# Designing a minibinder against an Exiguobacterium DUF4440 protein

The surface this binder covers is mostly β-strand, with adjoining loops and a short stretch of helix, and it mixes aromatic, aliphatic and polar side chains. It belongs to the target, a DUF4440 domain-containing protein from Exiguobacterium.

Target sequence: MTLENTMHQLQESMLKGDLTQVSHLLSPEFTFIDALGRSFDAETYLDHYVDPENIRWLSRTDDFSYIDHFEDTAIQYSLTEDRFEYGTTQYVGRFRVVSVYRATTEGWKWHFGQLTSLDPS

Starting binder, 88 residues: MAEELLEYVEAIAEGREDPSEEEVKERFRRFYEGIEVSDPNYMLYFFAGAQAERYVISALGLPDEERRERVRHAAEQIRKLIEEVRAR

Modelled complex:
């Protein structure tokens, strides 16, 4: 599976709340750091950002994206606008996102993600 | 935890508290830090808190009527958070 296919499937699967498919696209050592600087493992990330019992994604758009390619590693830099429903309330958030992908024998996997909030406080 | 934050925000609306922007940010920071990342309501606390904080900060230094109106929106967000957490 190419890096581009992994990235597309990851976004599509997250929007659908497909826990099994998203979990398959995460590396075993996956780590996520949210806008508050809190660290999540794969299980906690899936619970908060994917599980349709907790979150319903309405849209996710990338306004700008740049990828540094290496042999078995890729680093994606993007600006996103995320729209989602959590509980009964809809939220919108804008983030700078850094993602690291690793090539494996099973294809490219999402290995690391970090958000920085672009919204004013 | 969220109930204490609601009381703080209501006090600002009623003029019983008159904090600086820095004091508001510190109070909301303590709220977020009190939430475990494993808490199933983590994202509700974070996003509702951030929206409420934005309403409160935007109200600082406004005349009483305008301050009260904006801080009521913050209070409404926190009340909705409390109700949502109880329902889940």
């Amino acid at each position: 599976m190419t890096l581009e296919n992994t990235m597309h499937q990851l976004q599509e699967s997250m929007l659908k709340g497909d826990l099994t498919q998203v979990s398959h696209l995460l590396s075993p050592e996956f780590t996520f750091i949210d806008a508050l600087g809190r660290s999540f493992d794969a299980e906690t990330y899936l619970d908060h950002y994917v599980d349709p019992e907790n979150i319903r994604w309405l849209s996710r758009t990338d306004d700008f994206s740049y990828i540094d390619h290496f042999e078995d590693t890729a680093i994606q830099y993007s600006l996103t606008e995320d729209r989602f429903e959590y509980g009964t309330t809809q939220y919108v958030g804008r983030f700078r996102v850094v993602s690291v992908y690793r090539a494996t024998t099973e294809g490219w996997k999402w290995h690391f993600g970090q958000l920085t909030s672009l919204d004013p406080s | 935890m969220a109930e204490e934050l609601l009381e703080y925000v209501e006090a600002i609306a009623e003029g019983r508290e008159d904090p600086s922007e820095e004091e508001v940010k510190e109070r909301f920071r303590r709220f977020y830090e009190g939430i475990e990342v494993s808490d199933p309501n983590y994202m509700l606390y974070f996003f509702a808190g951030a929206q409420a904080e934005r309403y409160v900060i935007s109200a600082l230094g406004l005349p009483d009527e305008e301050r009260r109106e904006r801080v009521r929106h913050a209070a409404e967000q926190i009340r909705k958070l409390i109700e949502e957490v109880r329902a889940r």

All structures and outcomes here are predictions from a structural model, unverified by measurement. Each step makes replacements in the parent, the best design so far, and is compared with it. The starting binder has no reliably predicted position on the target.

## Helix 3 and the residues leading to it

Step 1. What is the best estimate for K25R with F47Y: does the pair strengthen, weaken or preserve binding?

Result: It strengthens binding, by this estimate, and becomes the parent. A defined complex appears, with Y47 of helix 3 against target F84 and Y91, and R25 of helix 2 hydrogen-bonded to the backbone of target S121. Tyrosine keeps the ring and adds a hydroxyl, while arginine offers more hydrogen-bond donors than lysine. Either could help.

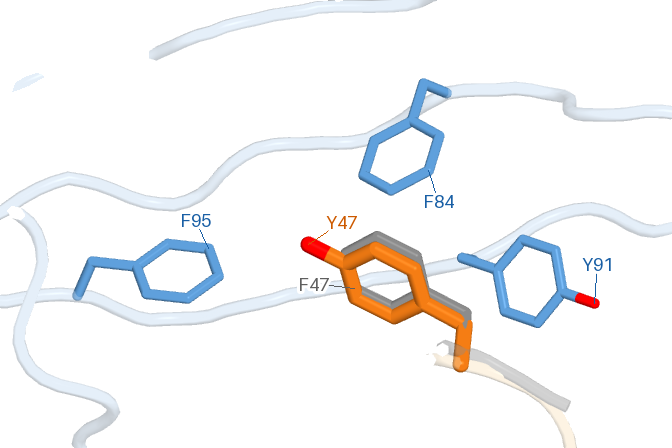
F47Y beside target F84, Y91 and F95, with the old side chain gray, the new one orange and target residues blue. Dashes in these pictures mark polar contacts in a single prediction; a bond that most other predictions lack is treated as absent in the text.

Step 2. Does the Y42D and Y47R variant gain or lose affinity compared with the parent?

Result: It loses a great deal of predicted affinity and is set aside. In the parent, Y42 of helix 3 hydrogen-bonds to target D34 and rests against D34, R38, F40 and H48, while Y47 meets target F84 and Y91. With both rings replaced by charged groups, which probably suit these aromatic surroundings poorly, the binder has no dependable placement.

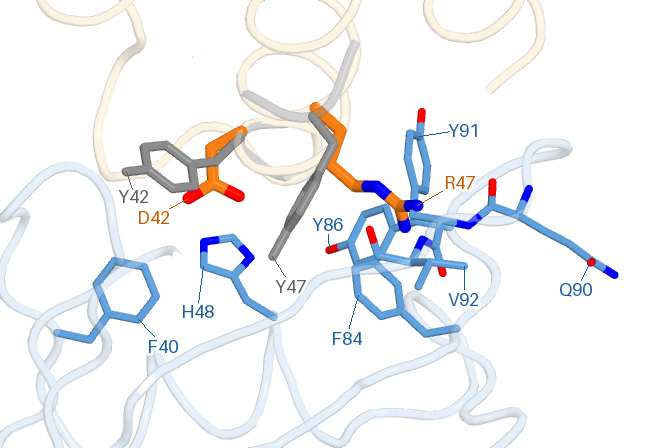
Y42D and Y47R laid onto the parent's pose, with target F40, H48, F84 and Y91.

Step 3. Assume I35F and Y42H are introduced. Is binding predicted to drop?

Result: Yes, sharply, so the parent stays. The model can no longer place the binder with confidence. Loop residue I35 bonds to target R38 through the backbone, which phenylalanine could in principle also do. Histidine at 42 is shorter than tyrosine and may fail to reach target D34, though either replacement could be responsible.

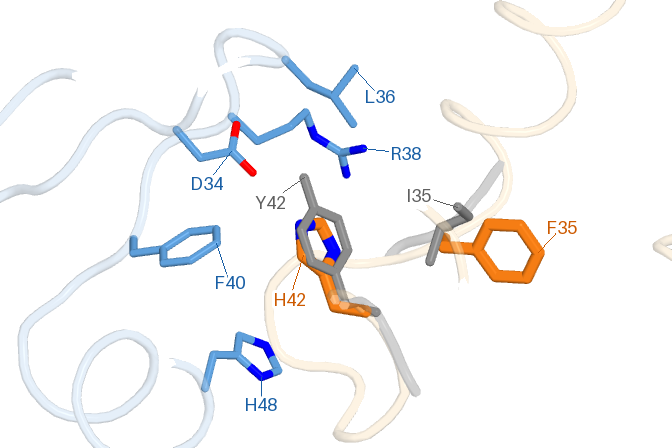
Y42H and I35F laid onto the parent's pose, near target D34, R38, F40 and H48.

Step 4. Which bin fits L44K with Y47L: stronger binder, weaker binder or no change?

Result: Weaker binder, as predicted, and it is not kept. The parent's L44, in helix 3, touches target Y86, and Y47 touches target F84 and Y91, but the variant's position is uncertain. Lysine brings charge to a nonpolar contact, and leucine lacks a flat ring, so both plausibly fit less well.

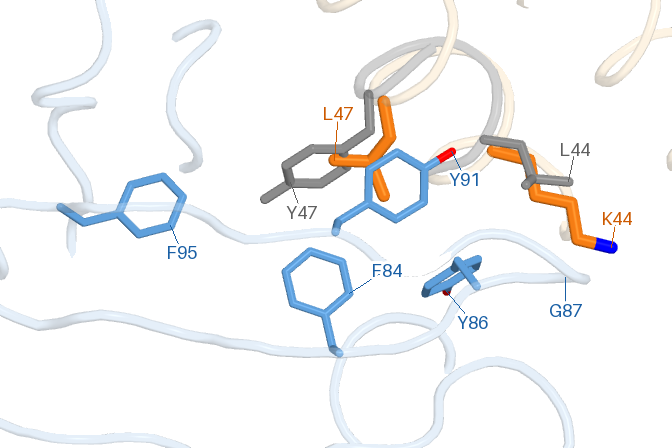
Y47L and L44K near target F84, Y86 and Y91.

## Around the target's aromatic residues

Step 5. Is binding enhanced by L44P with E84D?

Result: Yes, the predicted gain is large, and this becomes the parent. P44 keeps leucine's contact with target Y86 and adds Y91. Proline is often tolerated in the first turn of a helix, and its ring sits well on aromatic faces. In helix 4, the shorter D84 keeps glutamate's hydrogen bonds to the side chain and backbone of target T88, adds one to T89, and touches Y86 and G87 instead of G87 and T88.

Nearby, binder N41 gains a hydrogen bond to target Y86, M43 shifts from target Y86 to I55 and W57, and K80 loses its bond to target T89. The interface seems to reseat, and neither replacement can take sole credit.

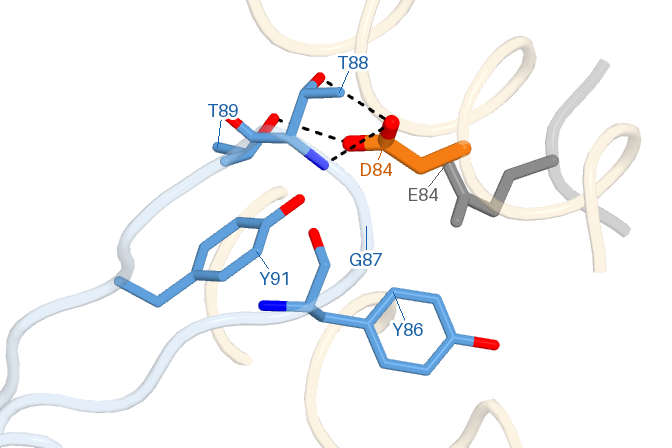
E84D beside target Y86, G87, T88 and T89.

Step 6. By the best estimate, do R25A and M43F strengthen, weaken or preserve binding?

Result: They weaken it greatly, by this estimate, and are discarded. No clear docking remains. The parent's M43, in helix 3, nestles among target H48, Y49, I55, W57 and F84, where a rigid phenyl ring may fit less easily than flexible methionine. Alanine at 25 also cannot make arginine's bond to the backbone of target S121.

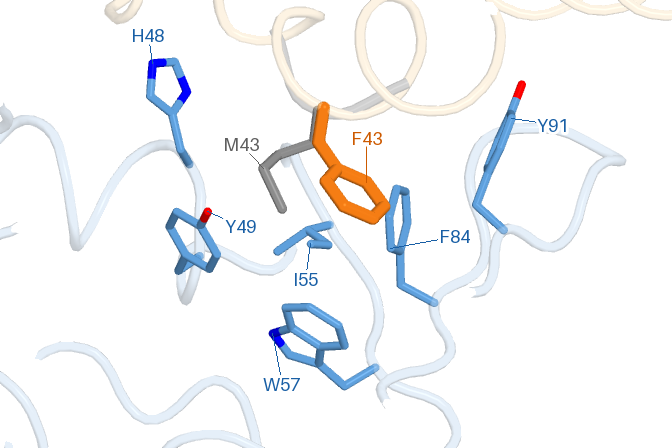
M43F laid onto the parent's pose, among target H48, Y49, I55, W57 and F84.

Step 7. Does V37I with A50M gain or lose affinity relative to the parent?

Result: It gains predicted affinity and becomes the parent. A50 in helix 3 has no consistent contact, whereas the longer M50 reaches target F95, a suitable nonpolar partner. Loop residue I37 keeps valine's contact with target F40 and backbone bond to target H48, but no longer touches R38. Binder F46 now meets target D34, Y47 touches and hydrogen-bonds to target D82, and R54 loses contact with target S121. The added packing may explain the gain.

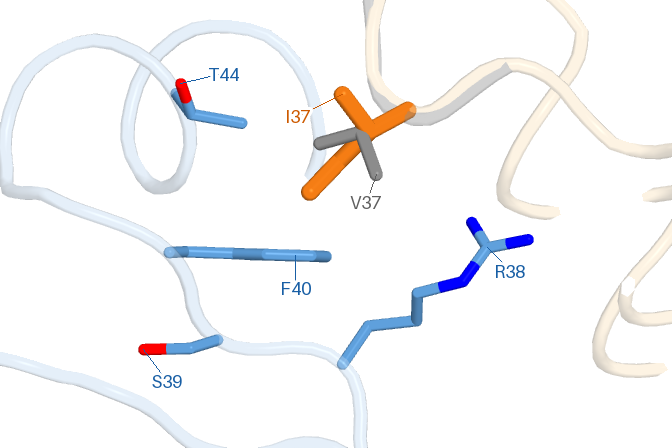
V37I beside target R38, S39, F40 and T44.

Step 8. Suppose M43I and Y45K are made. Is binding predicted to drop?

Result: Yes, it is predicted to drop, and the parent stands. I43 retains four of methionine's partners but misses target W57, and binder P44 loses target Y91. A new bond from binder R25 to the backbone of target P120 does not appear to compensate. Position 45 makes no lasting contact as either residue, so isoleucine's shorter, branched shape is the likelier cause.

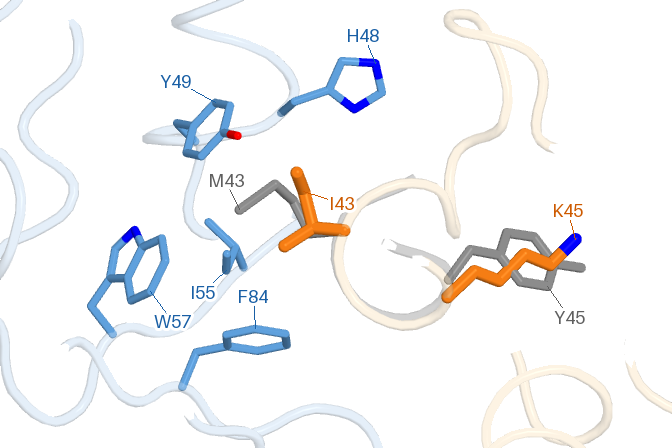
M43I and Y45K, with target H48, Y49, I55, W57 and F84.

Step 9. Where does Q51M with E53Q belong: stronger binder, weaker binder or no change?

Result: Essentially no predicted change, so the parent is retained. Both positions lie in helix 3. Position 51 only grazes target V92 before and after, and 53 stays clear of the target. Binder I37 picks up target T44 and K80 picks up target T89, with little apparent effect.

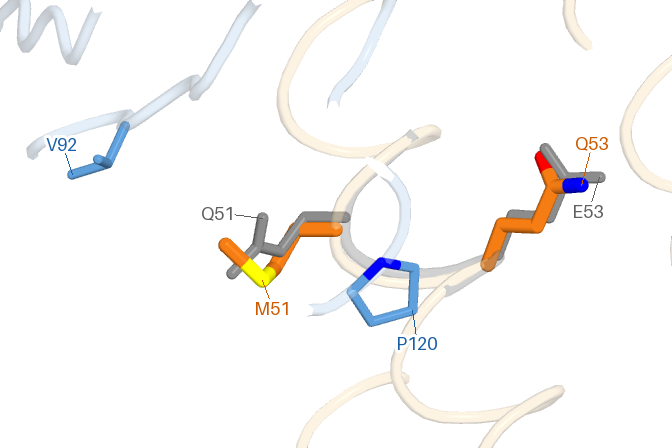
Q51M and E53Q, with target V92 and P120.

## Helix 2, the following loop and their neighbours

Step 10. Does Y42A with L81K enhance binding?

Result: No, predicted binding is greatly diminished, and the variant is dropped. It has no settled position on the target. Alanine can supply neither Y42's bond to target D34 nor its broad contact with R38, F40 and H48. L81 in helix 4 only brushes target Y91, although a charge there could also disturb the binder's fold.

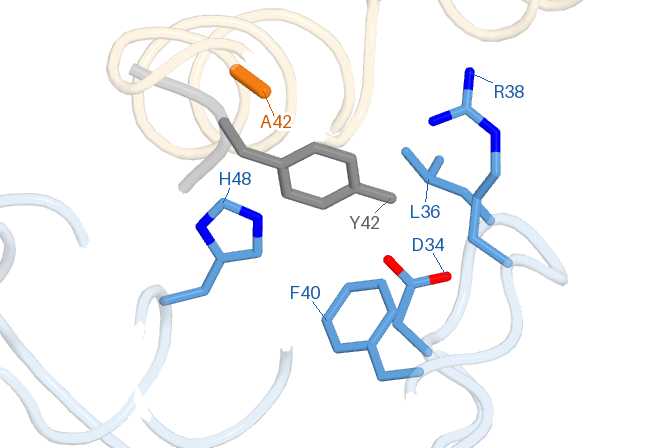
Y42A laid onto the parent's pose, near target D34, R38, F40 and H48.

Step 11. Are Y32I and P40W estimated to strengthen, weaken or preserve binding?

Result: They weaken it greatly, by this estimate, and are not carried forward. I32 in helix 2 keeps tyrosine's contact with target L36 and backbone bond to target R38. In the loop, W40 leans on target N54, where proline only skims N54 and Y86, and binder I37 gains target T44. These contacts do not explain the loss.

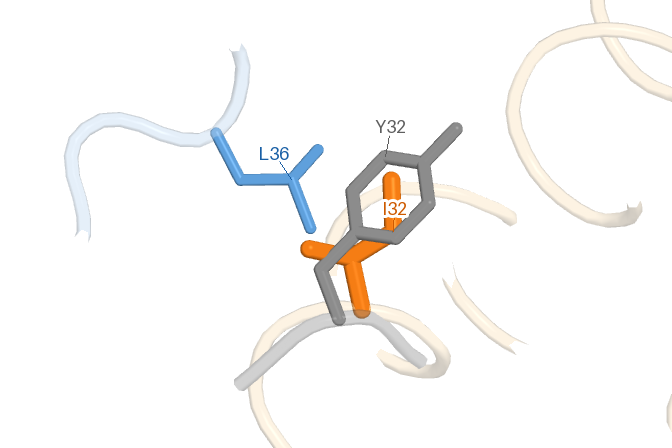
Y32I beside target L36.

Step 12. Is affinity gained or lost with Y32L and Y47A?

Result: Much predicted affinity is lost, and the parent stays. The parent's Y47 hydrogen-bonds to target D82 and lies against D82, F84, Y91, V92, G93 and F95. Alanine retains only F84 and Y91, probably leaving a gap. Binder P44 loses target F84 and Y91, and F46 loses target D34. L32 still touches target L36 but drops the backbone bond to R38. New links from binder E33 to target R38 and binder V85 to target Y86 seem insufficient to offset this.

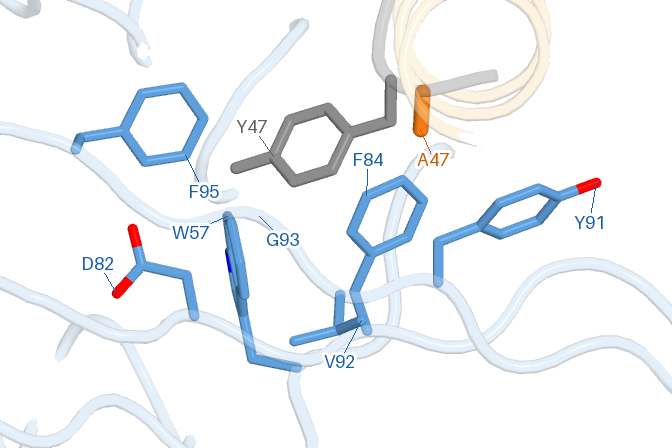
Y47A among target D82, F84, Y91, V92, G93 and F95.

Step 13. If D39E and Y47H are introduced, is binding predicted to drop?

Result: Yes, steeply, and neither is kept. The binder's placement becomes unreliable. Histidine's smaller, more polar ring may be unable to cover the target's aromatic patch and reach D82 as Y47 does. Loop residue D39 hardly meets target H48, but lengthening it could alter the loop.

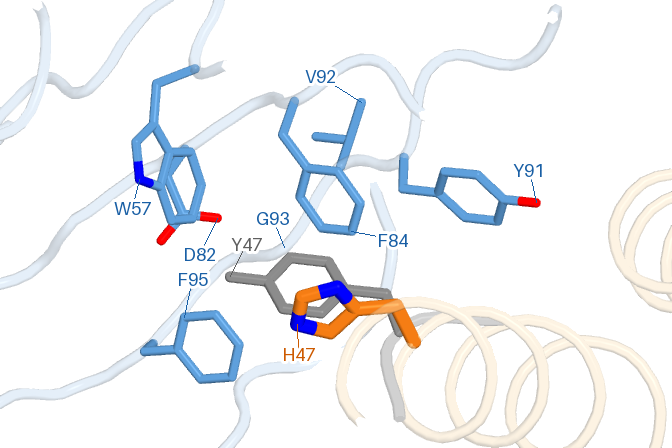
Y47H laid onto the parent's pose, among target D82, F84, Y91 and F95.

Step 14. How does D39L with Y42I sort: stronger binder, weaker binder or no change?

Result: A far weaker binder, in the prediction, so the parent remains. No convincing complex forms. Isoleucine at 42 has no hydroxyl for target D34 and no ring to lay against R38, F40 and H48. Leucine at 39 also removes a charge from the binder's loop, with an effect that cannot be separated.

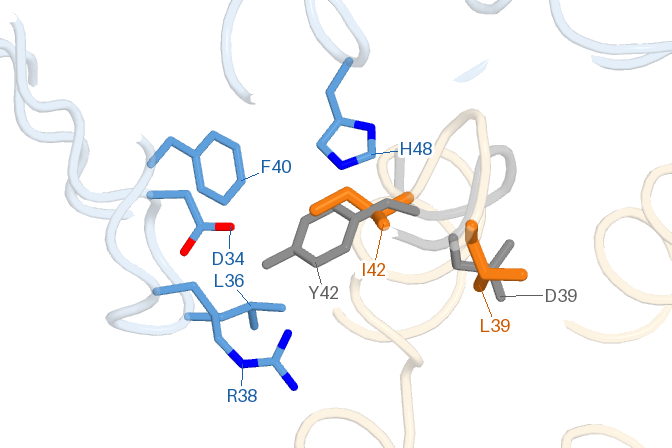
Y42I and D39L laid onto the parent's pose, near target D34, R38, F40 and H48.

Step 15. Is binding enhanced by the E33M and Y42F variant?

Result: No, it is predicted to be much diminished, and the variant is set aside. Its position on the target is unresolved. Phenylalanine lacks only Y42's hydroxyl, which suggests that the bond to target D34 matters. E33 in helix 2 has only marginal contact with target R38, but losing a negative charge near that arginine may contribute.

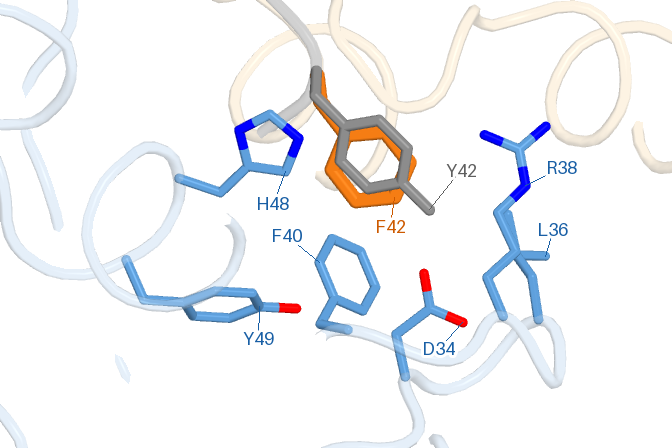
Y42F beside target D34, R38, F40 and H48.

Step 16. What is the estimate for P40S with Y42H: binding strengthened, weakened or preserved?

Result: Greatly weakened, by this estimate, and the parent holds. As in step 3, a variant with H42 cannot be docked reliably, which points toward the loss of tyrosine's reach to target D34. Serine at 40 may also loosen a loop that proline stiffens.

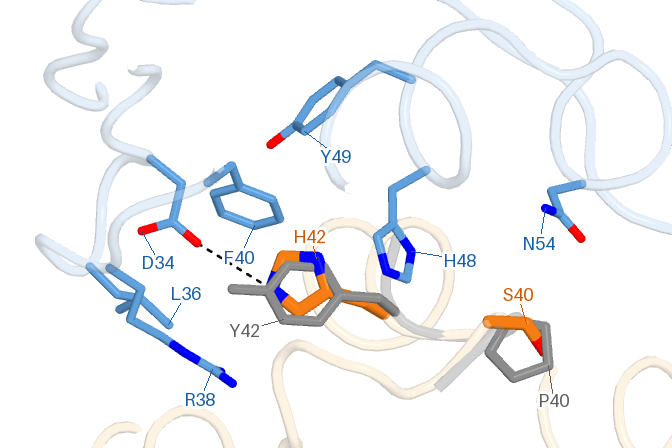
Y42H and P40S near target D34, R38, F40, H48 and N54.

Step 17. Does I35D with R54M gain or lose affinity against the parent?

Result: It loses much of its predicted affinity and is not adopted. The model finds no trustworthy arrangement. The parent's R54, in helix 3, rests on target D119 and P120 and forms a salt bridge with D119, which neutral methionine cannot make. Aspartate at 35 may also unsettle the loop whose backbone bonds to target R38.

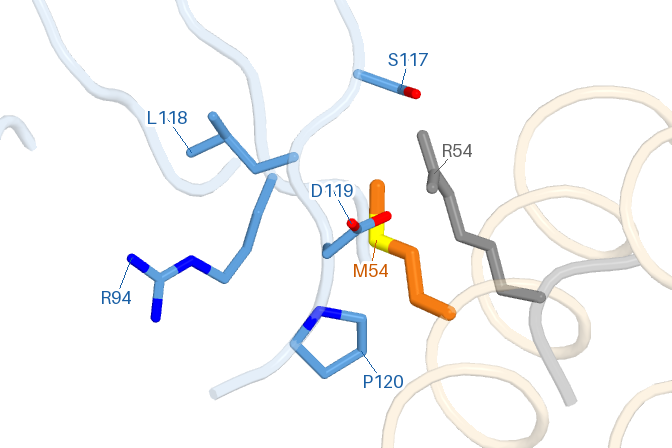
R54M near target S117, D119 and P120.

## What this target wants from a binder

The best design is the one from step 7, carrying K25R, V37I, L44P, F47Y, A50M and E84D. It is predicted to bind far better than the start, with a confidently modelled interface.

Final binder: MAEELLEYVEAIAEGREDPSEEEVRERFRRFYEGIEISDPNYMPYFYAGMQAERYVISALGLPDEERRERVRHAAEQIRKLIEDVRAR

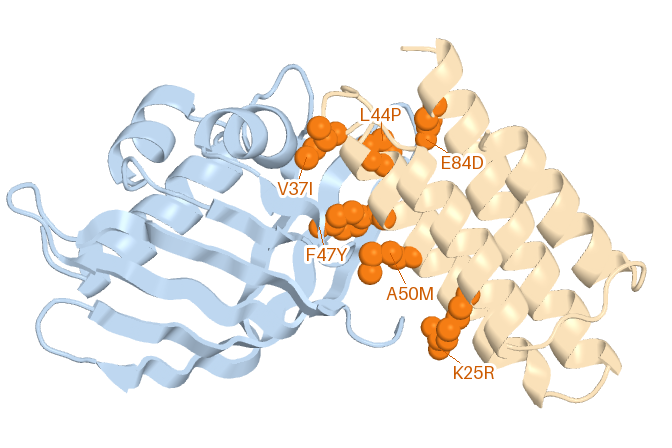
The whole final complex, with the target pale blue, the binder pale orange and side chains that differ from the start as orange spheres.

The predictions favor a helix 3 with two tyrosines, each combining ring packing with a hydrogen bond to an aspartate. Binder Y42 lies on target R38, F40 and H48 and bonds to D34, while binder Y47 covers target F84, Y91 and F95 and bonds to D82. Around them, the favored side chains are nonpolar: flexible M43 reaching target I55 and W57, compact P44 against target Y86 and Y91, and F46 and M50 on target F95.

At the edges, the preferred design is more polar. Binder D84 hydrogen-bonds to target T88, T89 and Y91, binder N41 and R88 bond to target Y86, and binder R54 pairs with target D119. Backbone bonds join binder Y32 and I35 to target R38, and binder I37 to target H48.

The predictions argue against replacing either central tyrosine, even with another aromatic, and against a branched or rigid side chain at binder position 43. Variants that alter binder Y32, I35, D39, P40 or R54 also fare poorly, while the changes at 51 and 53 make little difference. Because every replacement comes paired with another, these preferences are inferences, firmest at 42 and 47, where many variants agree.